# Substitutions in a minibinder directed at Pasteurellaceae pyridoxal kinase

The surface that the binder covers on pyridoxal kinase from Pasteurellaceae centres on a largely hydrophobic helix, flanked by strands and by loops bearing aromatic and polar side chains. The binder is an 86-residue helical miniprotein. All structures and changes in binding described here are computed, not measured.

Target sequence: MKNVLSIQSHVVYGFAGNKSATFPMQLLGVDVWALNTVQFSNHTQYGKWTGMVIPQEQIREIVTGLDNIEKLQECDALLSGYLGSPEQVDQILYTLEQIKNTTQMQFIYAIL

Starting binder sequence: QYYSNPADYFGLGAIELAILFAAKDGDDEGEELAEEAREALRDIEKTGKLTPEDEEIFRKALSRIADPKNVDELIKLMKRYVKYFQ

Here is the predicted structure of the unmutated complex.
């Protein structure tokens, strides 16, 4: 079974990010480690939405938490959505480096 | 400012990743199918439709990595997602 760290949005209504991706991956036998970057009412192409952006440091802190329990090394791939923020790109790149430092020959990586 | 990408709307990135897992196992045929699936995903993003031709491409690729029953459910789900955003 493949383990995927999925760093994407979450919407309450509709299908976007982790909300739309998790079930398909489960049907394919993938264990999804969903890390949400926002909690929004809906995707932003409606032109209006409410909710919160998860604090920027949380991506690093969650990854650190996974490493602290010795599970980060079991991550086979990183899946990321495009959010248009250089700050979030930097955090995703940092996360990728941390995974590579803890897994040698099992890492498979994709960026959307 | 955006916190989601249109490509995320259909969960298609998850399907693409699963197909890439198949290709990563050193399967040359799987790699070719993954490339065809990526092209079909771009067509769906542009047109907002899942054509019978695109469906067949996905079915071939998914059948390498999933039980036939789950492939049927994935295709049904993709059709629902695509119709939702029309």
């Amino acid at each position: 079974m493949k383990n995927v760290l999925s760093i994407q949005s979450h919407v309450v209504y509709g299908f976007a990010g982790n909300k739309s991706a998790t079930f398909p991956m489960q049907l394919l036998g993938v264990d999804v480690w969903a890390l949400n970057t926002v909690q929004f009412s809906n995707h932003t192409q409606y032109g209006k939405w409410t909710g919160m952006v998860i604090p920027q440091e949380q991506i690093r802190e969650i990854v650190t938490g996974l490493d602290n329990i010795e599970k980060l090394q079991e991550c086979d791939a990183l899946l990321s959505g495009y959010l248009g923020s250089p700050e979030q790109v930097d955090q995703i790149l940092y996360t990728l480096e941390q995974i590579k430092n803890t897994t040698q020959m099992q890492f498979i990586y994709a960026i959307l | 400012q955006y916190y989601s990408n249109p490509a995320d709307y259909f969960g298609l990135g998850a399907i693409e990743l699963a197909i890439l897992f198949a290709a990563k196992d050193g399967d040359d045929e799987g790699e070719e199918l993954a490339e065809e699936a990526r092209e079909a995903l771009r067509d769906i993003e542009k047109t907002g439709k899942l054509t019978p031709e695109d469906e067949e491409i996905f079915r071939k690729a998914l059948s390498r990595i999933a039980d036939p029953k789950n492939v049927d459910e994935l295709i049904k789900l993709m059709k629902r997602y695509v119709k939702y955003f029309q």

Initially, binder helix 1 spans the target's strands and central helix (Ser20 to Leu28), helix 3 meets target Leu28, and helix 4 runs along the central helix to target Phe15 and His43. Each step modifies the current lead, the best design so far, and is compared with it. Residues belong to the binder unless marked as the target's.

## 1. p.Tyr9Glu

With p.Tyr9Glu in the N-terminal loop, predicted binding is unchanged. Tyrosine lies against target Ala16, His43 and Gln45, whereas glutamate only grazes target Phe15, Ala16 and Ser20. Lys24 also gains contact with target Gln106. The ring appears dispensable, but the starting design remains the current lead.

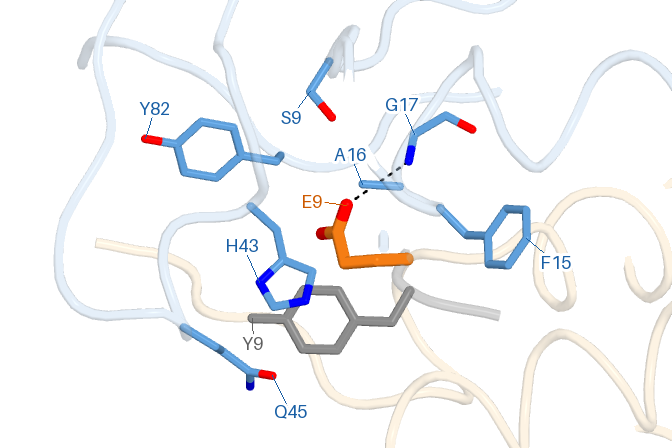
Close-up of p.Tyr9Glu, with the old side chain gray, the new one orange and target residues, including Ala16, His43 and Gln45, blue. Here and below, any dashes link polar atoms that lie close in one sampled model; the text follows the consensus of the predictions, so the two can differ.

## 2. p.Leu62Lys

The modelled interaction gets much weaker with p.Leu62Lys in helix 3, which is discarded. Leucine makes a hydrophobic contact with target Leu28, probably a poor setting for a charged amine. The variant cannot be placed reliably, so its contacts are unknown.

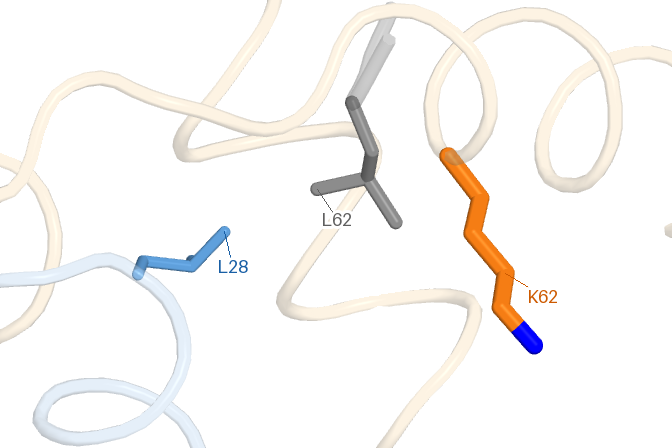
The p.Leu62Lys variant laid onto the earlier pose, beside target Leu28.

## 3. p.Tyr9Ile

The loop substitution p.Tyr9Ile leaves predicted binding about the same and is not kept. Of the tyrosine's partners, the smaller isoleucine retains only target His43, while Phe21 picks up target Val30. Again, position 9 seems not to need an aromatic ring.

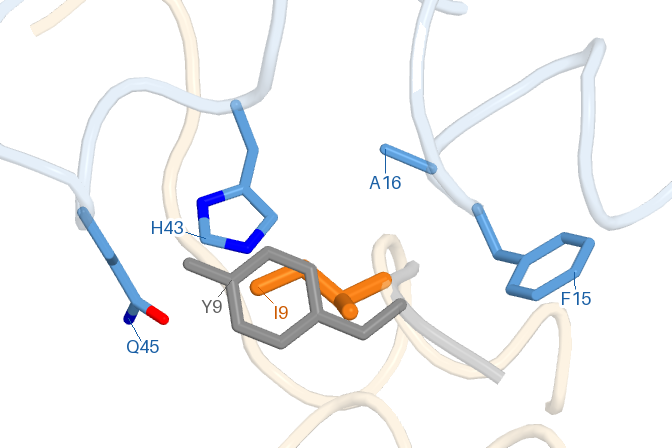
View of p.Tyr9Ile with target Phe15, Ala16, His43 and Gln45.

## 4. p.Tyr9Val and p.Gly11Asn

Together, p.Tyr9Val and the helix 1 substitution p.Gly11Asn are level with the current lead by the score. Valine gives up the tyrosine's packing. Asn11 hydrogen-bonds to target Gln8 and the target Gly17 backbone and rests on target Ala21, but the backbone bonds from positions 8 and 11 to target Ser20 disappear. Gains and losses may cancel, and neither substitution is retained.

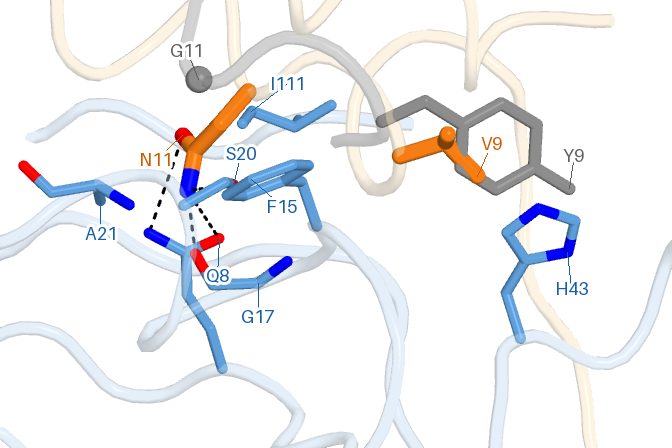
Both p.Tyr9Val and p.Gly11Asn, near target Gln8, Gly17, Ser20 and Ala21.

## 5. p.Leu77Ile

Predicted binding is unchanged by p.Leu77Ile in helix 4, so leucine stays. The β-branched isomer holds target Phe23 but releases target Pro24, and Asn70 stops packing against target Leu27. This hydrophobic patch appears to tolerate some change of shape.

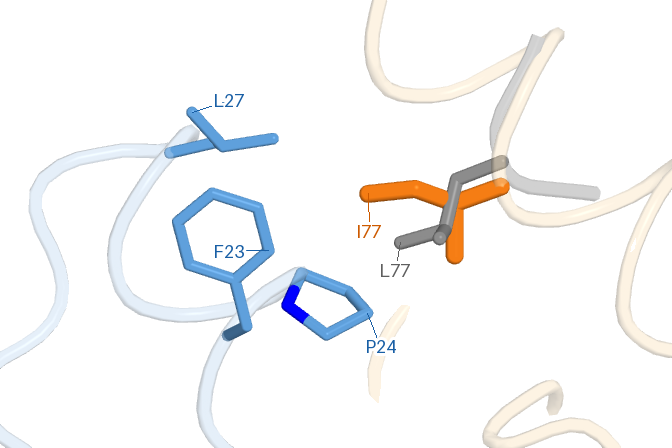
The p.Leu77Ile substitution beside target Phe23, Pro24 and Leu27.

## 6. p.Phe21Met

The modelled interaction holds steady with p.Phe21Met in helix 1, which is not adopted. Methionine preserves the ring's contacts with target Lys2, Val4 and Ala77 and adds target Ile108. A flexible nonpolar chain seems to serve these strands as well as an aromatic one.

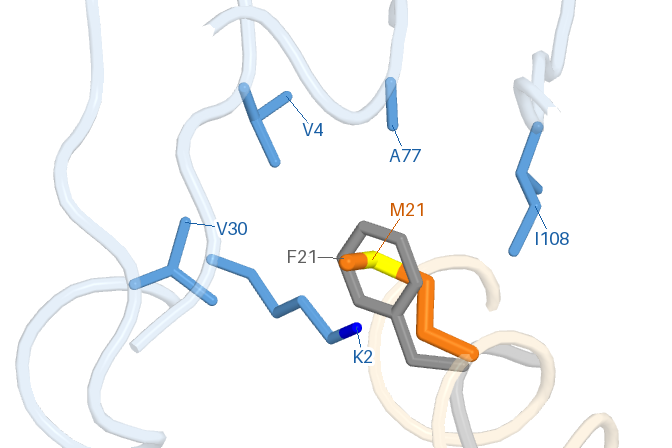
Close-up of p.Phe21Met among target Lys2, Val4, Ala77 and Ile108.

## 7. p.Tyr2Trp and p.Ala66Leu

Predicted binding is sharply reduced by the loop substitutions p.Tyr2Trp and p.Ala66Leu, and both are dropped. In the current lead, Tyr2 merely brushes target Leu83, as Ala66 does target Leu28. Added bulk may disturb the fit, but the variant has no dependable bound model to show how.

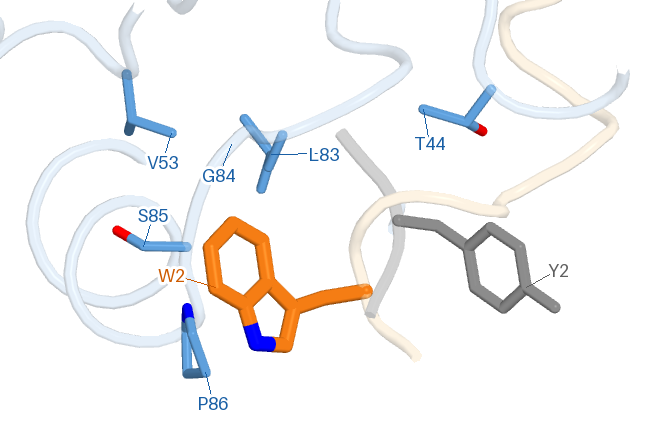
View of p.Tyr2Trp with target Val53, Leu83 and Gly84.

## 8. p.Ile15Met

In helix 1, p.Ile15Met makes no appreciable difference to predicted binding and is set aside. Both side chains only skim target Pro24, so the longer reach of methionine adds no firm contact.

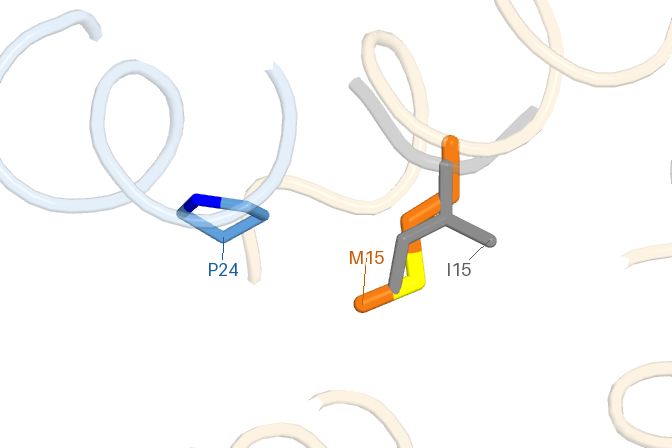
The p.Ile15Met substitution next to target Pro24.

## 9. p.Phe10Ser

The modelled interface improves greatly with p.Phe10Ser in helix 1, and this variant becomes the current lead. Phenylalanine has only marginal contact with target Ser20, whereas serine hydrogen-bonds to target Gln8 and sits against target Gly17. A small hydroxyl side chain plausibly suits this polar spot better than a bulky ring.

Nearby, Asp8 loses its backbone hydrogen bonds to target Gly17 and Ser20 but settles against target Ala16, and Tyr9 leaves target His43. Farther along, Phe21 gains target Val30.

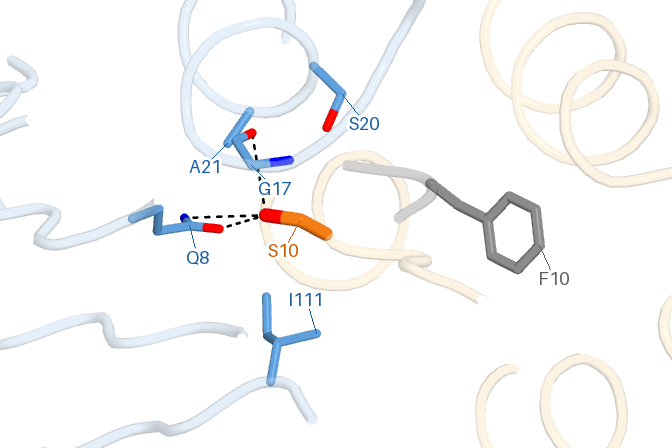
Close-up of p.Phe10Ser with target Gln8, Gly17 and Ser20, the old binder laid onto the new pose.

## 10. p.Phe85Leu

With p.Phe85Leu in helix 4, the modelled interface deteriorates severely, so phenylalanine stays. Its ring rests on target His43, while leucine finds no lasting partner. The binder shifts, gaining contacts with target Met1 and Leu27 but losing the bond from Ser10 to target Gln8 and the hold of Asp8 on target Ala16 and Gly17. The ring may therefore help position the whole binder.

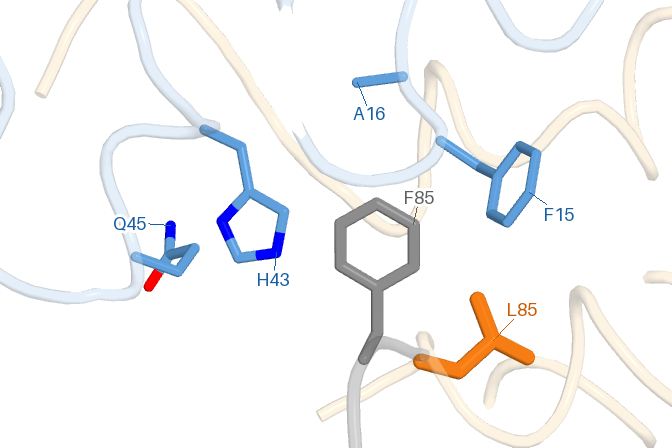
View of p.Phe85Leu with target Phe15, Ala16, His43 and Gln45.

## 11. p.Gln1Asn and p.Asn70Lys

The pair p.Gln1Asn and p.Asn70Lys is superior by the score and is carried forward. Position 1 loses a faint contact with target Trp49. In helix 4, Asn70 by now only grazes target Leu27, whereas lysine packs against it and hydrogen-bonds to its backbone. Ser10 also gains target Leu112. Lysine's long, amine-tipped chain offers a plausible explanation, although neither substitution is tested alone.

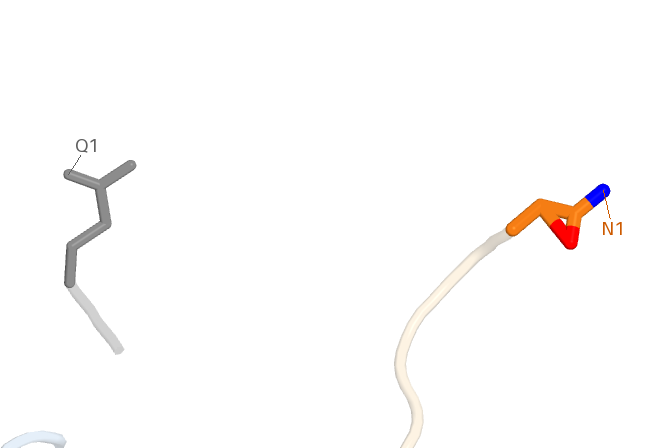
The p.Gln1Asn substitution, with the old binder laid onto the new pose and no target residue near enough to draw.

## 12. p.Phe21Leu and p.Lys24Gln

Combining p.Phe21Leu and p.Lys24Gln in helix 1 makes the modelled interaction stronger, and both join the current lead. Lys24 lies close to the like charge of target Lys2, to which neutral glutamine instead forms a hydrogen bond. Leu21 keeps target Lys2 and Ala77 but relinquishes target Val4, Val30 and Ile108, while Leu17 gains target Val4 and Ala77. Ser10 parts from target Leu112, and Tyr84 from target Tyr13. Relief of repulsion may outweigh these losses, but the two substitutions' contributions cannot be separated.

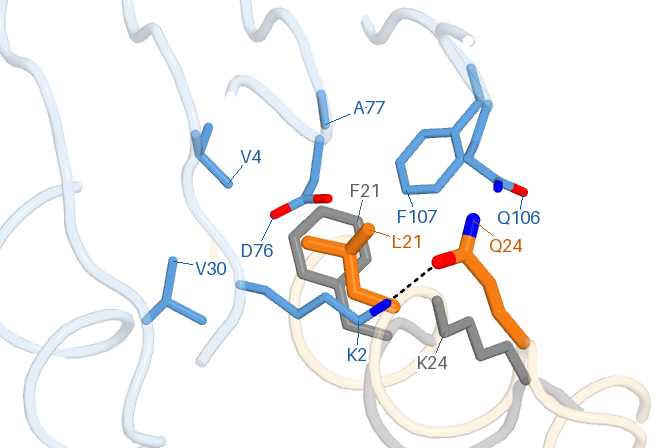
Both p.Phe21Leu and p.Lys24Gln, with target Lys2, Val4, Val30 and Ala77.

## 13. p.Tyr2Phe

Removing a hydroxyl through p.Tyr2Phe leaves predicted binding unchanged, and the current lead stands. Tyrosine's glancing contacts with target Tyr82, Leu83 and Gly84 vanish, while Pro6 meets target Tyr82. The hydroxyl appears to contribute little.

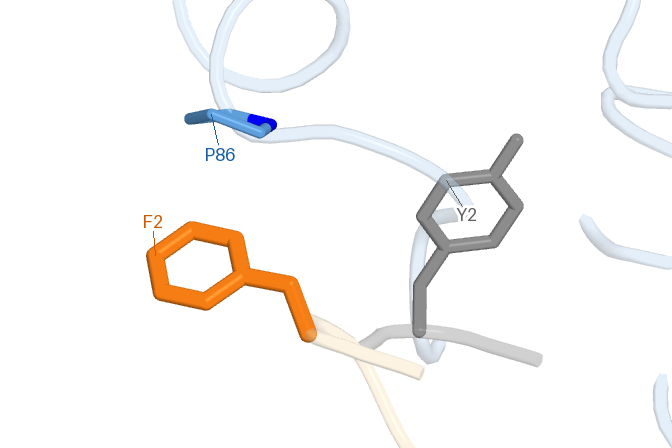
View of p.Tyr2Phe and target Pro86, the old binder laid onto the new pose.

## 14. p.Leu77Tyr and p.Tyr81Leu

The helix 4 exchange of p.Leu77Tyr and p.Tyr81Leu is neutral by the score and is not kept. Tyr77 retains target Phe23 and Pro24, adds target Phe15 and takes over the hydrogen bond from position 81 to the target Ser20 backbone. Leu81 holds only target Phe15. Tyr84 gains a bond to target Tyr46 as Lys70 loses its bond to target Leu27. One tyrosine seems to stand in for the other.

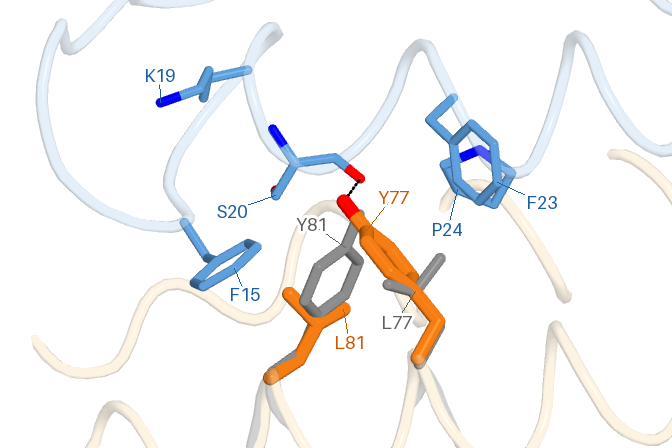
Close-up of p.Leu77Tyr and p.Tyr81Leu with target Phe15, Ser20, Phe23 and Pro24.

## 15. p.Tyr3Asn and p.Ala7Gly

Predicted binding stays level after p.Tyr3Asn and p.Ala7Gly, and neither is adopted. Position 3 trades packing against target Val53 for a light touch on target Ser9, and position 7 loses slight contact with target Gln45. These loop contacts may be minor, or offset by a new bond from Tyr84 to target Tyr46.

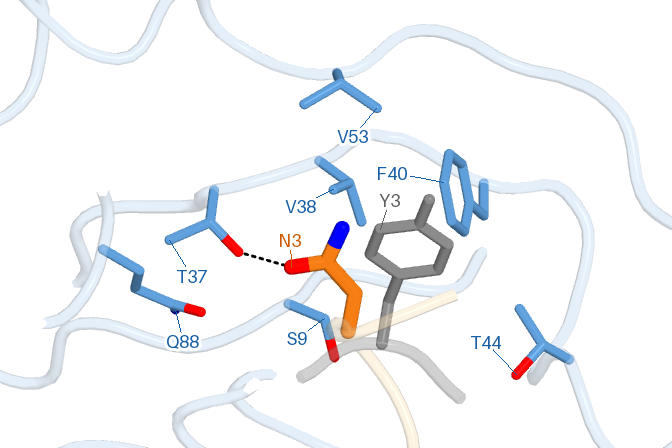
The p.Tyr3Asn substitution among target Ser9, Val38, Phe40 and Val53.

## 16. p.Tyr2Pro

The modelled interaction is neither stronger nor weaker with p.Tyr2Pro, so tyrosine stays. Proline skims target Gly84 and Gln88, much as tyrosine skims target Tyr82 to Gly84. Neither engages firmly, which may explain the tolerance.

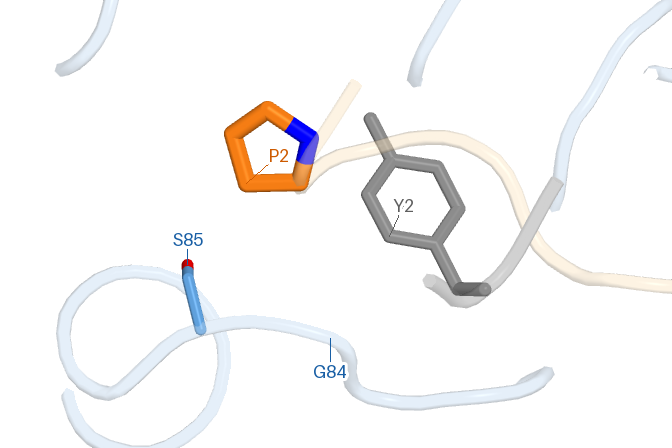
View of p.Tyr2Pro with target Gly84 and Ser85, the old binder laid onto the new pose.

## 17. p.Arg80Leu

In helix 4, p.Arg80Leu ties with the current lead by the score and is not retained. Both side chains lean on target Phe15, suggesting that this contact needs no positive charge. Tyr84 gains a bond to target Tyr46 without evident benefit.

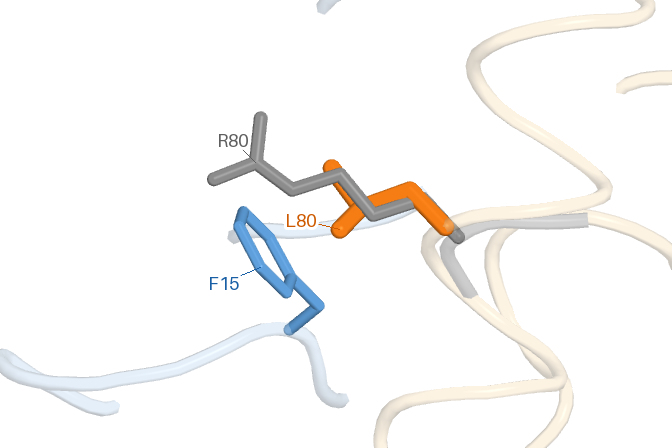
The p.Arg80Leu substitution beside target Phe15.

## 18. p.Ala14Gly and p.Leu77Tyr

Predicted binding is reduced by p.Ala14Gly with p.Leu77Tyr, and both are rejected. In helix 1, the alanine methyl fits against target Ala21 and Met25, whereas glycine scarcely reaches target Met25 and Leu79. Tyr77 repeats its step 14 contacts, and Lys70 again loses its bond to target Leu27. Tyr81, present this time, moves its hydrogen bond from the backbone of target Ser20 to the side chain. Lost methyl packing, a less stable helix or competition between the tyrosines could each be responsible.

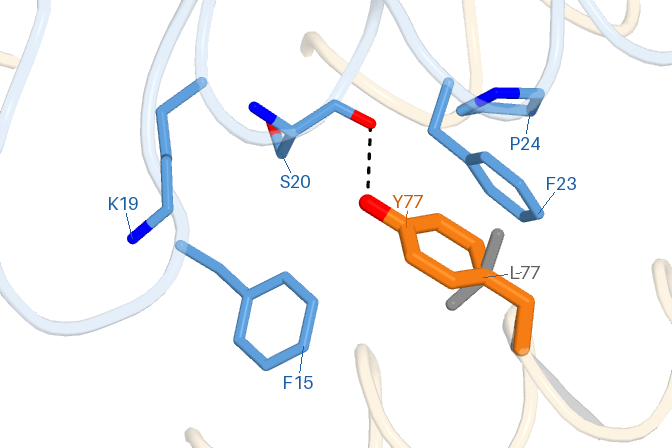
Close-up of p.Leu77Tyr with target Phe15, Ser20, Phe23 and Pro24.

## 19. p.Tyr2Trp and p.Tyr81His

With p.Tyr2Trp and p.Tyr81His, predicted binding is unchanged, and the current lead stands. Trp2 remains peripheral, brushing target Tyr82, Leu83 and Gln88. His81 still packs against target Phe15 and Ser20 but lacks the tyrosine's hydrogen bond, and Leu77 loses target Pro24. Tolerance of tryptophan here suggests that the loss in step 7 involves p.Ala66Leu, alone or in combination.

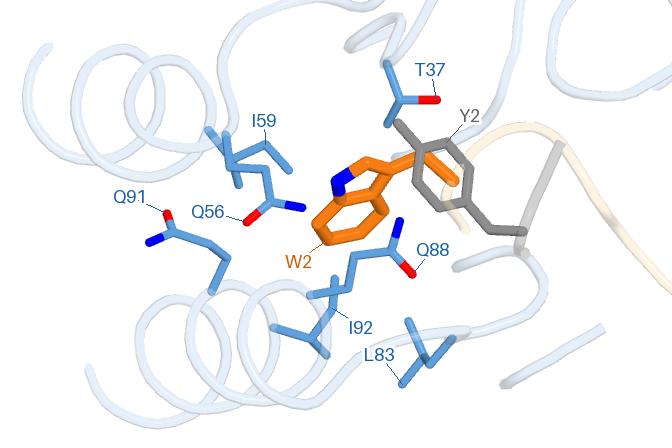
View of p.Tyr2Trp with target Leu83, Gln88 and Gln91.

## The resulting design and the target's preferences

The best design is that of step 12, carrying p.Gln1Asn, p.Phe10Ser, p.Phe21Leu, p.Lys24Gln and p.Asn70Lys. Its predicted binding is greatly improved over the start, and its interface is modelled with confidence.

Final binder sequence: NYYSNPADYSGLGAIELAILLAAQDGDDEGEELAEEAREALRDIEKTGKLTPEDEEIFRKALSRIADPKKVDELIKLMKRYVKYFQ

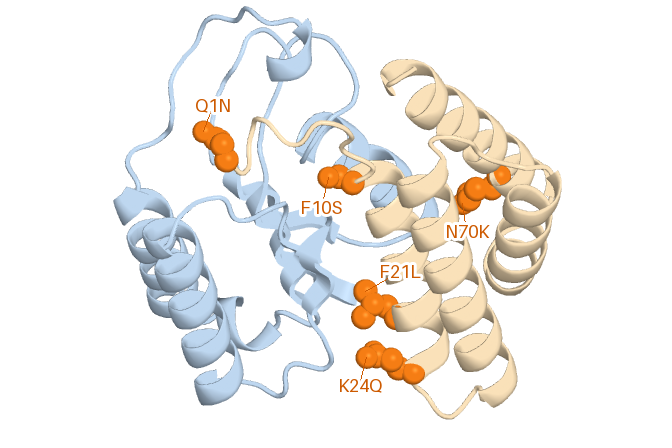
The final complex, with the target pale blue, the binder pale orange and side chains that differ from the start as orange spheres.

The predictions favor nonpolar cover for the target's central helix, supplied by Ala14, Ala18, Leu62, Ile65, Leu74 and Leu77, with Leu17 and a hydrophobic residue at position 21 over the target's strands. Around this core they favor a small polar serine at position 10, facing target Gln8, and an aromatic ring at position 85, against target His43. Paired substitutions also support, less directly, lysine at position 70 reaching the target Leu27 backbone and neutral glutamine at position 24 beside target Lys2. Positions 80, 81 and 84 cover target Phe15, and the first two accept other side chains that preserve this packing. Positions 2 and 9 tolerate varied chemistry without gain.

The predictions argue against lysine at position 62 and leucine at position 85. More tentatively, they disfavor a positive charge beside target Lys2, added bulk at position 66, and glycine at position 14 combined with tyrosine at position 77.